# Mutating a nanobody against a Listeria phage tail assembly protein

The target is a tail assembly protein from a Listeria phage, or possibly one domain of it.

Target sequence: MLNLQQLQAKTINIVWVDGETISLNQPTVKIIRKIEVSGGELEGVVDAVHEIINNNASGRKFSKKEIEELPMHALKAIASEVAEFKAEADNNPN

Starting nanobody: QVQLQESGGGLVQAGESLRLSCAASGGTSDISAMGWFRQAPGKEREFVASIRQYSGSTYAMDFVKGRFTISRDNSKNTLYLQMNSLKPEDTAVYYCAARTLPLRDNKFIQERYWGQGTQVTVSS

The site lies mainly along a helical stretch of the target from M72 to N91. At one end, target M72 and L75 join L42 and V45 in a hydrophobic patch beside the G39–E41 loop. Further along, target E81, E84 and E88 form an acidic face. The starting binder covers the patch and loop with CDR3, and all three CDRs reach the acidic face. Numbering is sequential along each chain and follows no antibody scheme.

All structures and outcomes here come from computational prediction, and none from experiment. Each design is compared with the parent sequence, the best one up to that point.

## A33→S/L103→F

With A33→S in CDR1 and L103→F in CDR3, the design comes out ahead in the prediction. S33 keeps alanine's contact with target E84 and adds a hydrogen bond to it. F103 reaches target L42 as well as M72, where leucine meets only M72. A hydroxyl suits a carboxylate and a larger ring suits a hydrophobic patch, so either may contribute. Both enter the parent sequence.

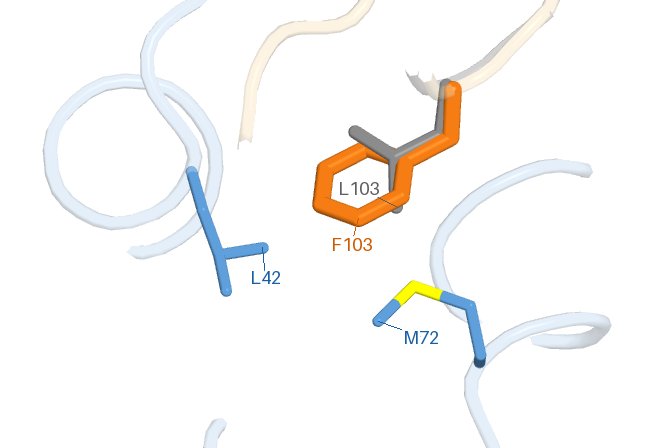
L103→F beside target L42 and M72, with the old side chain gray, the new one orange and target residues blue. Each close-up shows one of several predicted models, with close polar atoms joined by dashes; the text goes by what most predictions agree on, which may be fewer bonds.

## S50→A/F108→W/R112→T

Combining S50→A in CDR2 with F108→W/R112→T in CDR3 puts the design behind. Positions 50 and 112 have no lasting target contact before or after. W108 retains phenylalanine's backbone hydrogen bond with target G40 and its contacts with V45, L75 and K76, while adding L42 and M72. These wider contacts do not explain the setback.

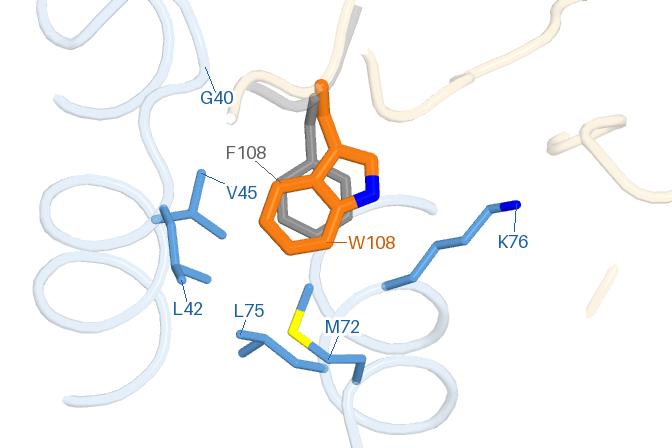
F108→W among target G40, L42, V45, M72, L75 and K76.

## R99→S/K107→Y

The CDR3 pair R99→S/K107→Y comes out far behind in the prediction. In the parent sequence, R99 forms a salt bridge with target E84, and K107 another with target E41. The variant cannot be placed reliably, plausibly because both positive charges are gone.

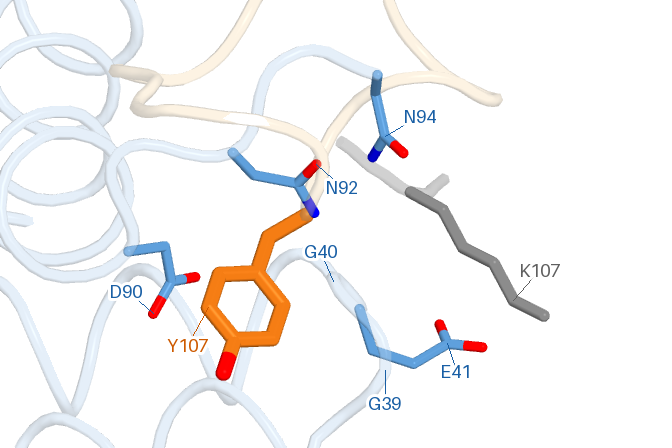
K107→Y laid onto the parent pose, near target G39, G40 and E41.

## S32→T/R52→T/F103→V

With one mutation in each CDR, S32→T/R52→T/F103→V falls far behind. T32 lacks serine's hydrogen bond to target E84. T52 hydrogen-bonds to target E81 but gives up arginine's salt bridges with E81 and E88 and its contact with F85. V103 keeps target M72 and loses L42. New contacts elsewhere, including a hydrogen bond from binder S50 to target E84, apparently do not compensate.

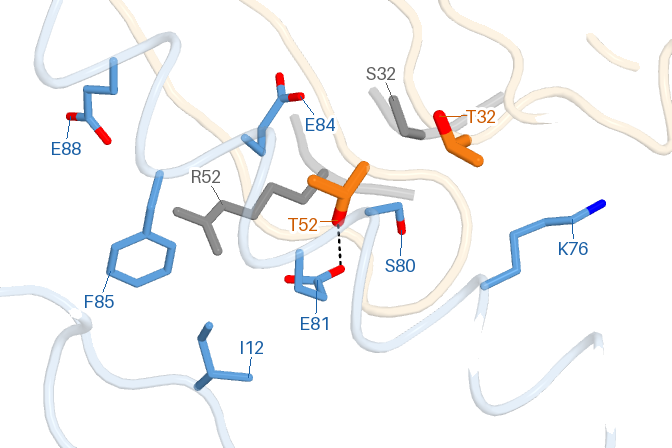
R52→T and S32→T with target S80, E81, E84, F85 and E88.

## R99→K/N106→D/F108→Y

The prediction puts R99→K/N106→D/F108→Y, all in CDR3, far behind. No dependable complex emerges, so any reason is an inference. Lysine may not reproduce arginine's bridge to target E84, D106 brings negative charge near target E41, and Y108 adds a hydroxyl where phenylalanine meets target V45 and L75.

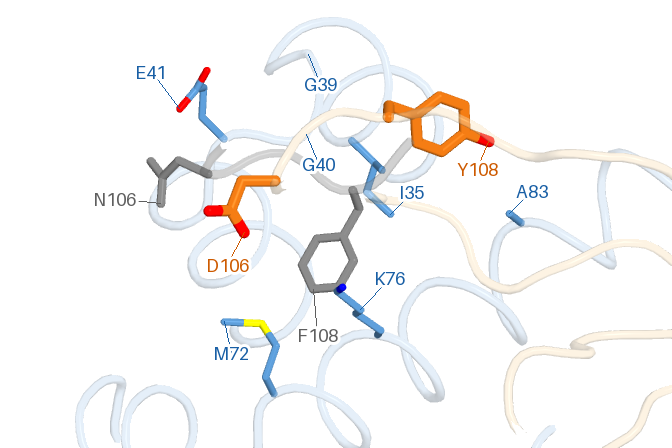
F108→Y and N106→D with target G40, E41, M72 and K76.

## R52→Y/F103→D

R52→Y in CDR2 and F103→D in CDR3 leave the design far behind the parent sequence. Its position on the target is uncertain. Tyrosine cannot replace the salt bridges to target E81 and E88, and aspartate is probably a poor substitute for a ring against target L42 and M72.

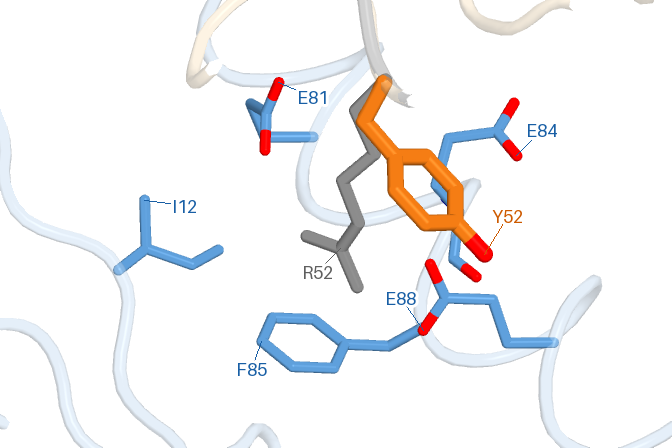
R52→Y laid onto the parent pose, with target E81, E84, F85 and E88.

## S29→T/L101→E/N106→D

Joining S29→T in CDR1 to L101→E/N106→D in CDR3 sends the design far behind. In the parent sequence, S29 grazes target K76, L101 rests against target A79 and S80, and N106 pairs its backbone with that of target L42. The variant has no trustworthy placement, perhaps because it brings extra carboxylates to an already acidic site.

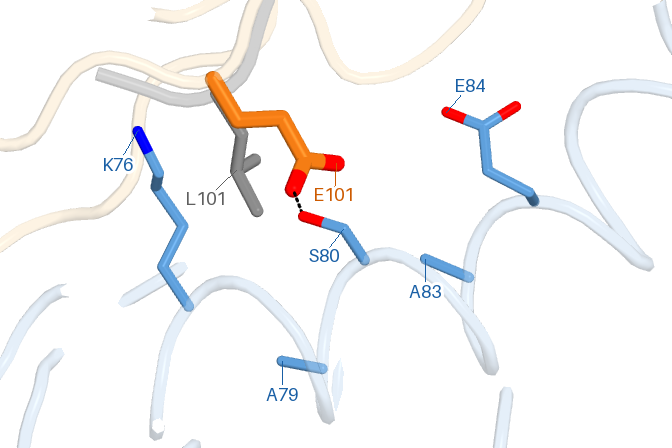
L101→E near target K76, A79, S80 and E84.

## S33→K/L101→P/K107→E

S33→K in CDR1 with L101→P/K107→E in CDR3 comes out far behind. The modelled complex is too uncertain to read. Lysine may crowd the space where S33 bonds to target E84, proline may distort the loop over target A79 and S80, and E107 reverses the charge that pairs with target E41.

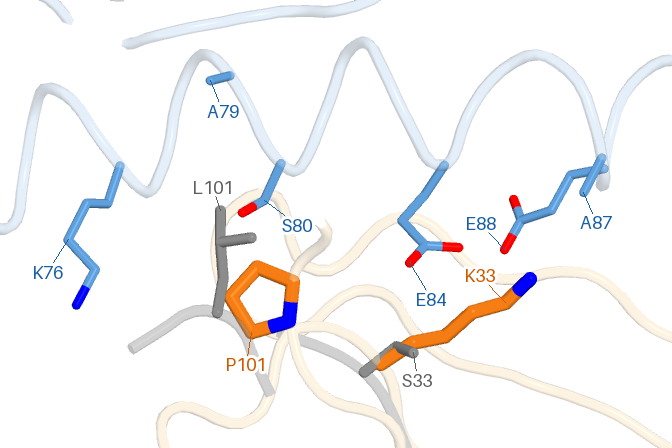
S33→K and L101→P with target A79, S80, E84 and E88.

## S33→Y/S50→D/Y54→D

The design carrying S33→Y in CDR1 and S50→D/Y54→D in CDR2 lands far behind in the prediction. It finds no clear orientation. The mutations remove both the small donor to target E84 and the ring lying over target A77, S80 and E81. S50 has no regular contact to lose, but the acidic face may repel either aspartate.

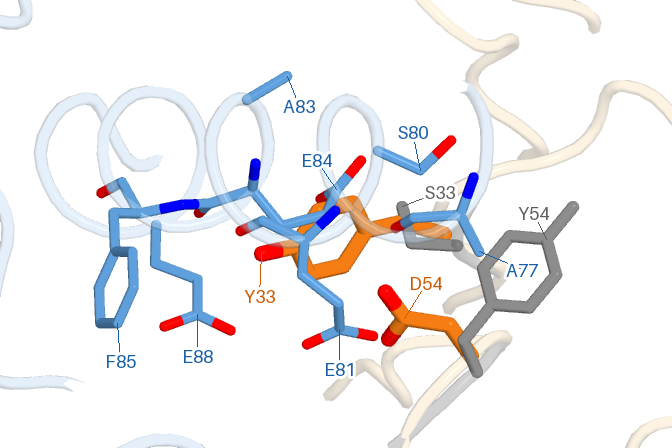
Y54→D and S33→Y laid onto the parent pose, with target A77, S80, E81 and E84.

## R52→H/K107→N/R112→L

R52→H in CDR2 together with K107→N/R112→L in CDR3 finishes far behind. No reliable contacts can be assigned. R112 makes no persistent contact in the parent sequence, so the likelier costs are the salt bridges from R52 to target E81 and E88 and from K107 to target E41.

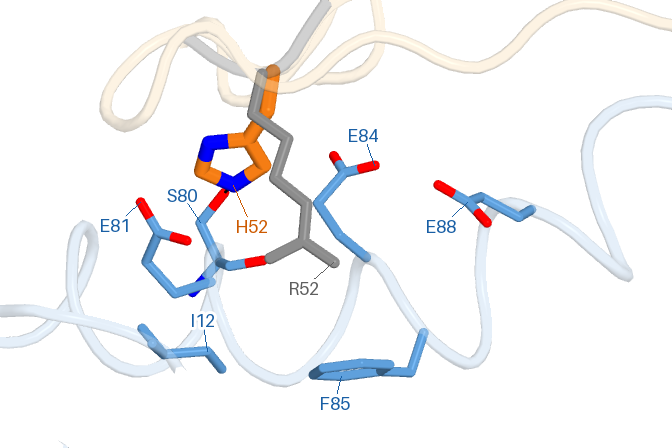
R52→H with target E81, E84, F85 and E88.

## S32→Y/S33→K/R52→F

S32→Y/S33→K in CDR1 and R52→F in CDR2 come out behind. The binder shifts on the target. Y32 still touches target S80, K33 has no stable partner, and both serine hydrogen bonds to target E84 disappear. F52 leans on target E81 without arginine's salt bridges. The loss of polar partners for the acidic face is a plausible cause.

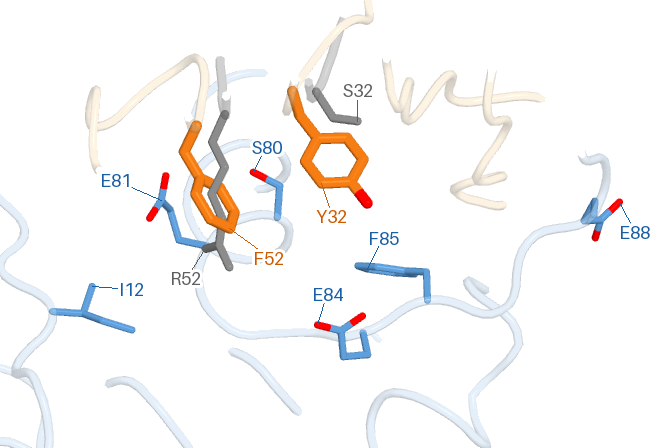
R52→F and S32→Y with target S80, E81, E84 and E88.

## L101→V/N106→Y

In the prediction, the CDR3 pair L101→V/N106→Y falls behind. Leucine sits against target A79 and S80, whereas the shorter valine only brushes K76 and S80. Y106 preserves the backbone hydrogen bond with target L42. This suggests lost packing at position 101, although the two mutations are not separated.

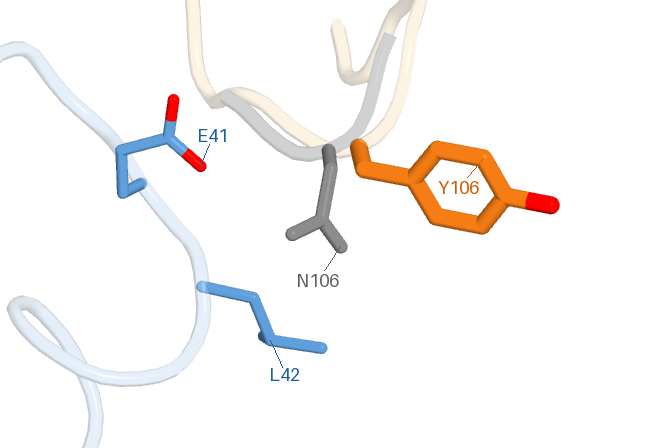
N106→Y beside target E41 and L42.

## F103→S/N106→Y/F108→M

Changing CDR3 by F103→S/N106→Y/F108→M puts the design far behind. The prediction settles on no firm arrangement. In the parent sequence, the two rings cover target L42, V45, M72 and L75, and serine and methionine probably cover them less well. Y106 can keep its backbone bond, as the preceding design shows, but may still carry a cost.

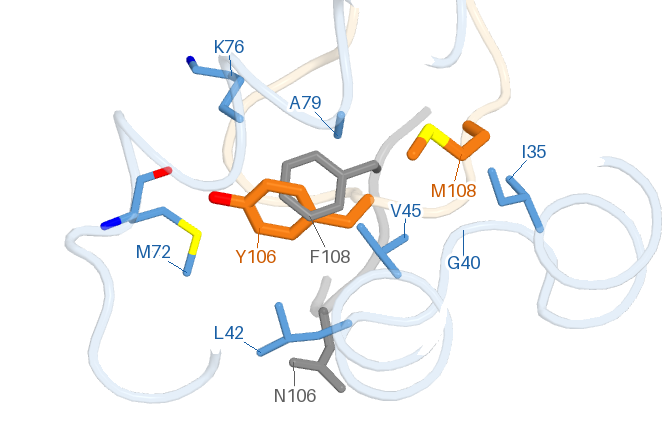
F108→M and N106→Y laid onto the parent pose, with target G40, L42, V45 and M72.

## T28→I/T58→P/K107→R

Spread across the three CDRs, T28→I/T58→P/K107→R comes out ahead. R107 keeps lysine's contact with target G40 and salt bridge with E41, and adds a hydrogen bond to the G39 backbone. Position 28 stays free of steady contact, while P58 newly grazes target K10. Arginine's extra hydrogen-bond donors offer one explanation, though effects on loop shape are also possible. All three mutations are carried forward.

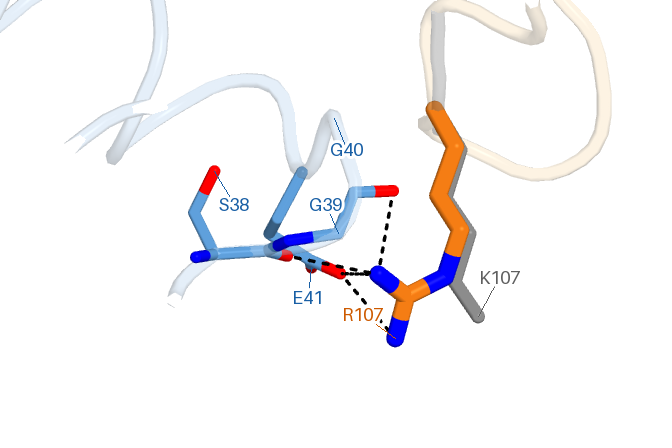
K107→R against target S38, G39, G40 and E41.

## Q53→R/S55→T/Q110→P

Q53→R/S55→T in CDR2 with Q110→P in CDR3 moves ahead in the prediction. T55 retains serine's hydrogen bonding to target E81 and now nestles against it, presumably through the added methyl group. Position 53 only skims target E81 before and after, though a positive charge may suit that region. P110 loses a marginal contact with target A83. The gain cannot be assigned to one mutation, and all three join the parent sequence.

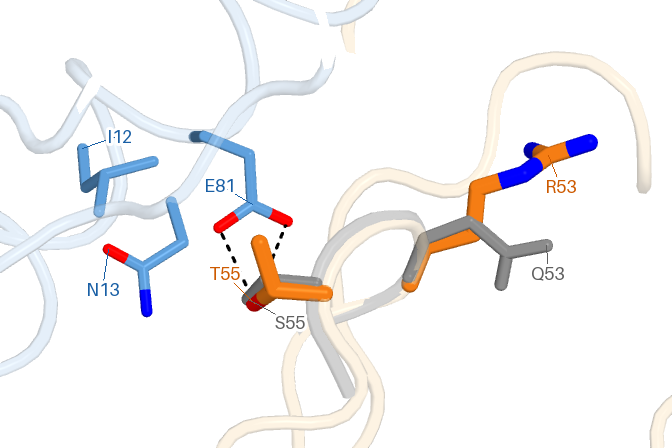
S55→T and Q53→R near target I12, N13 and E81.

## S29→N/Y59→F/F108→T

S29→N/Y59→F/F108→T, one mutation per CDR, comes out far behind. N29 loses the backbone hydrogen bond that S29 now makes to target K76. F59 keeps target E88 but lacks tyrosine's hydrogen bond to N92. T108 relinquishes both the backbone bond with target G40 and the packing against V45, L75 and K76. The binder also moves, and its D30 loses a salt bridge with target K76, so several losses may combine.

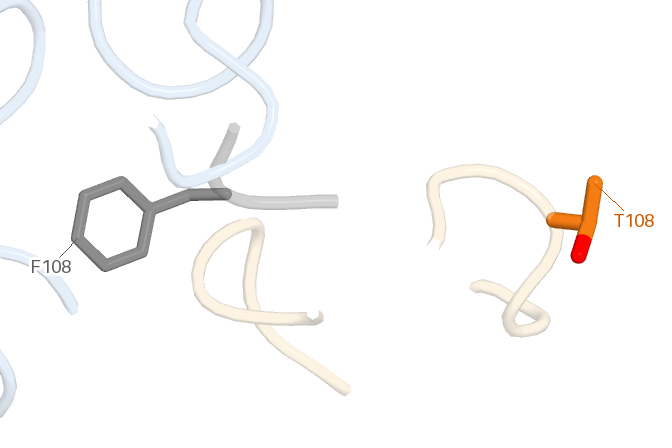
F108→T with the old binder laid onto the new pose, where no target residue is near enough to draw.

## S33→A/T55→S

Restoring two starting residues, S33→A in CDR1 and T55→S in CDR2, drops the design far behind. A33 still touches target E84 but loses the hydrogen bond, while S55 still bonds to target E81 but loses the packing. Together, one hydroxyl and one methyl group matter greatly to the prediction, although their separate shares are unknown.

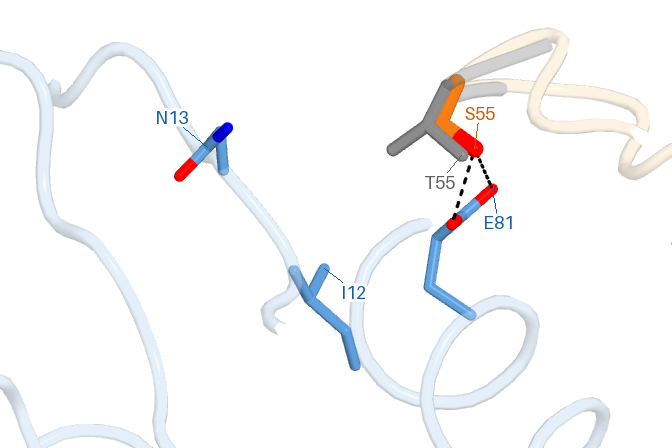
T55→S near target I12, N13 and E81.

## S29→P/L101→I/R107→V

S29→P in CDR1 with L101→I/R107→V in CDR3 ends up far behind. P29 keeps the backbone bond to target K76, and I101 retains target S80 but loses A79. V107 still lies against target G40 and E41, without the salt bridge or the hydrogen bonds to the S38 and G39 backbone. Binder F108 also loses target L75, suggesting a generally looser fit of CDR3.

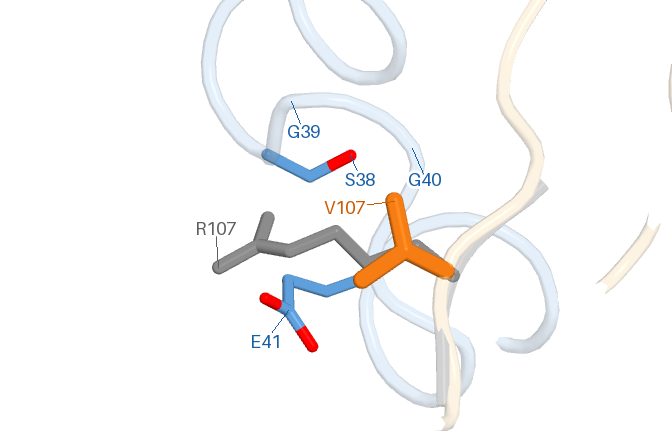
R107→V against target S38, G39, G40 and E41.

## The resulting design and what the predictions favor

The best design is T28→I/A33→S/Q53→R/S55→T/T58→P/L103→F/K107→R/Q110→P. It comes out far ahead of the starting nanobody, and its interface is predicted with moderate confidence.

Final sequence: QVQLQESGGGLVQAGESLRLSCAASGGISDISSMGWFRQAPGKEREFVASIRRYTGSPYAMDFVKGRFTISRDNSKNTLYLQMNSLKPEDTAVYYCAARTLPFRDNRFIPERYWGQGTQVTVSS

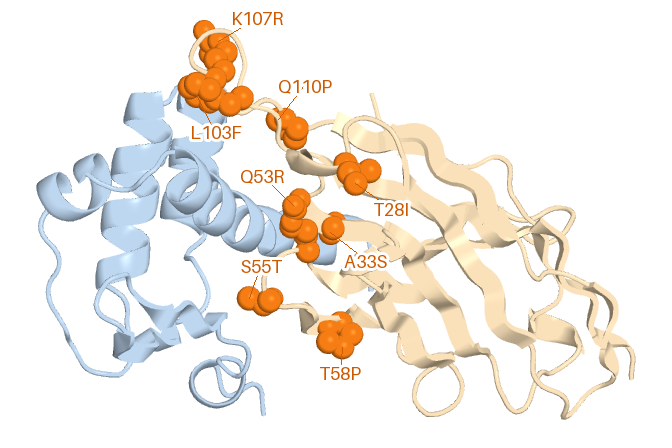
The final complex, with the target pale blue, the binder pale orange and side chains that differ from the start as orange spheres.

Because the mutations come in groups, preferences at single positions remain inferences. Along the target's acidic face, the predictions favor arginine at binder positions 52 and 99, pairing with target E81, E84 and E88. They also favor small hydroxyl-bearing residues: S32 and S33 for target E84, and T55 for target E81. Binder Y54 and Y59 add aromatic contacts along the helix, and D30 pairs with target K76.

At the hydrophobic end, the predictions favor phenylalanine at binder positions 103 and 108, with leucine at 101. Binder R107 engages target E41 and the neighboring backbone, while positions 106 and 108 bond backbone to backbone with target L42 and G40. The predictions disfavor designs that remove the salt-bridging positive charges, add acidic residues at the interface, put bulky residues at 33, or replace L101 or F108, even with close chemical relatives.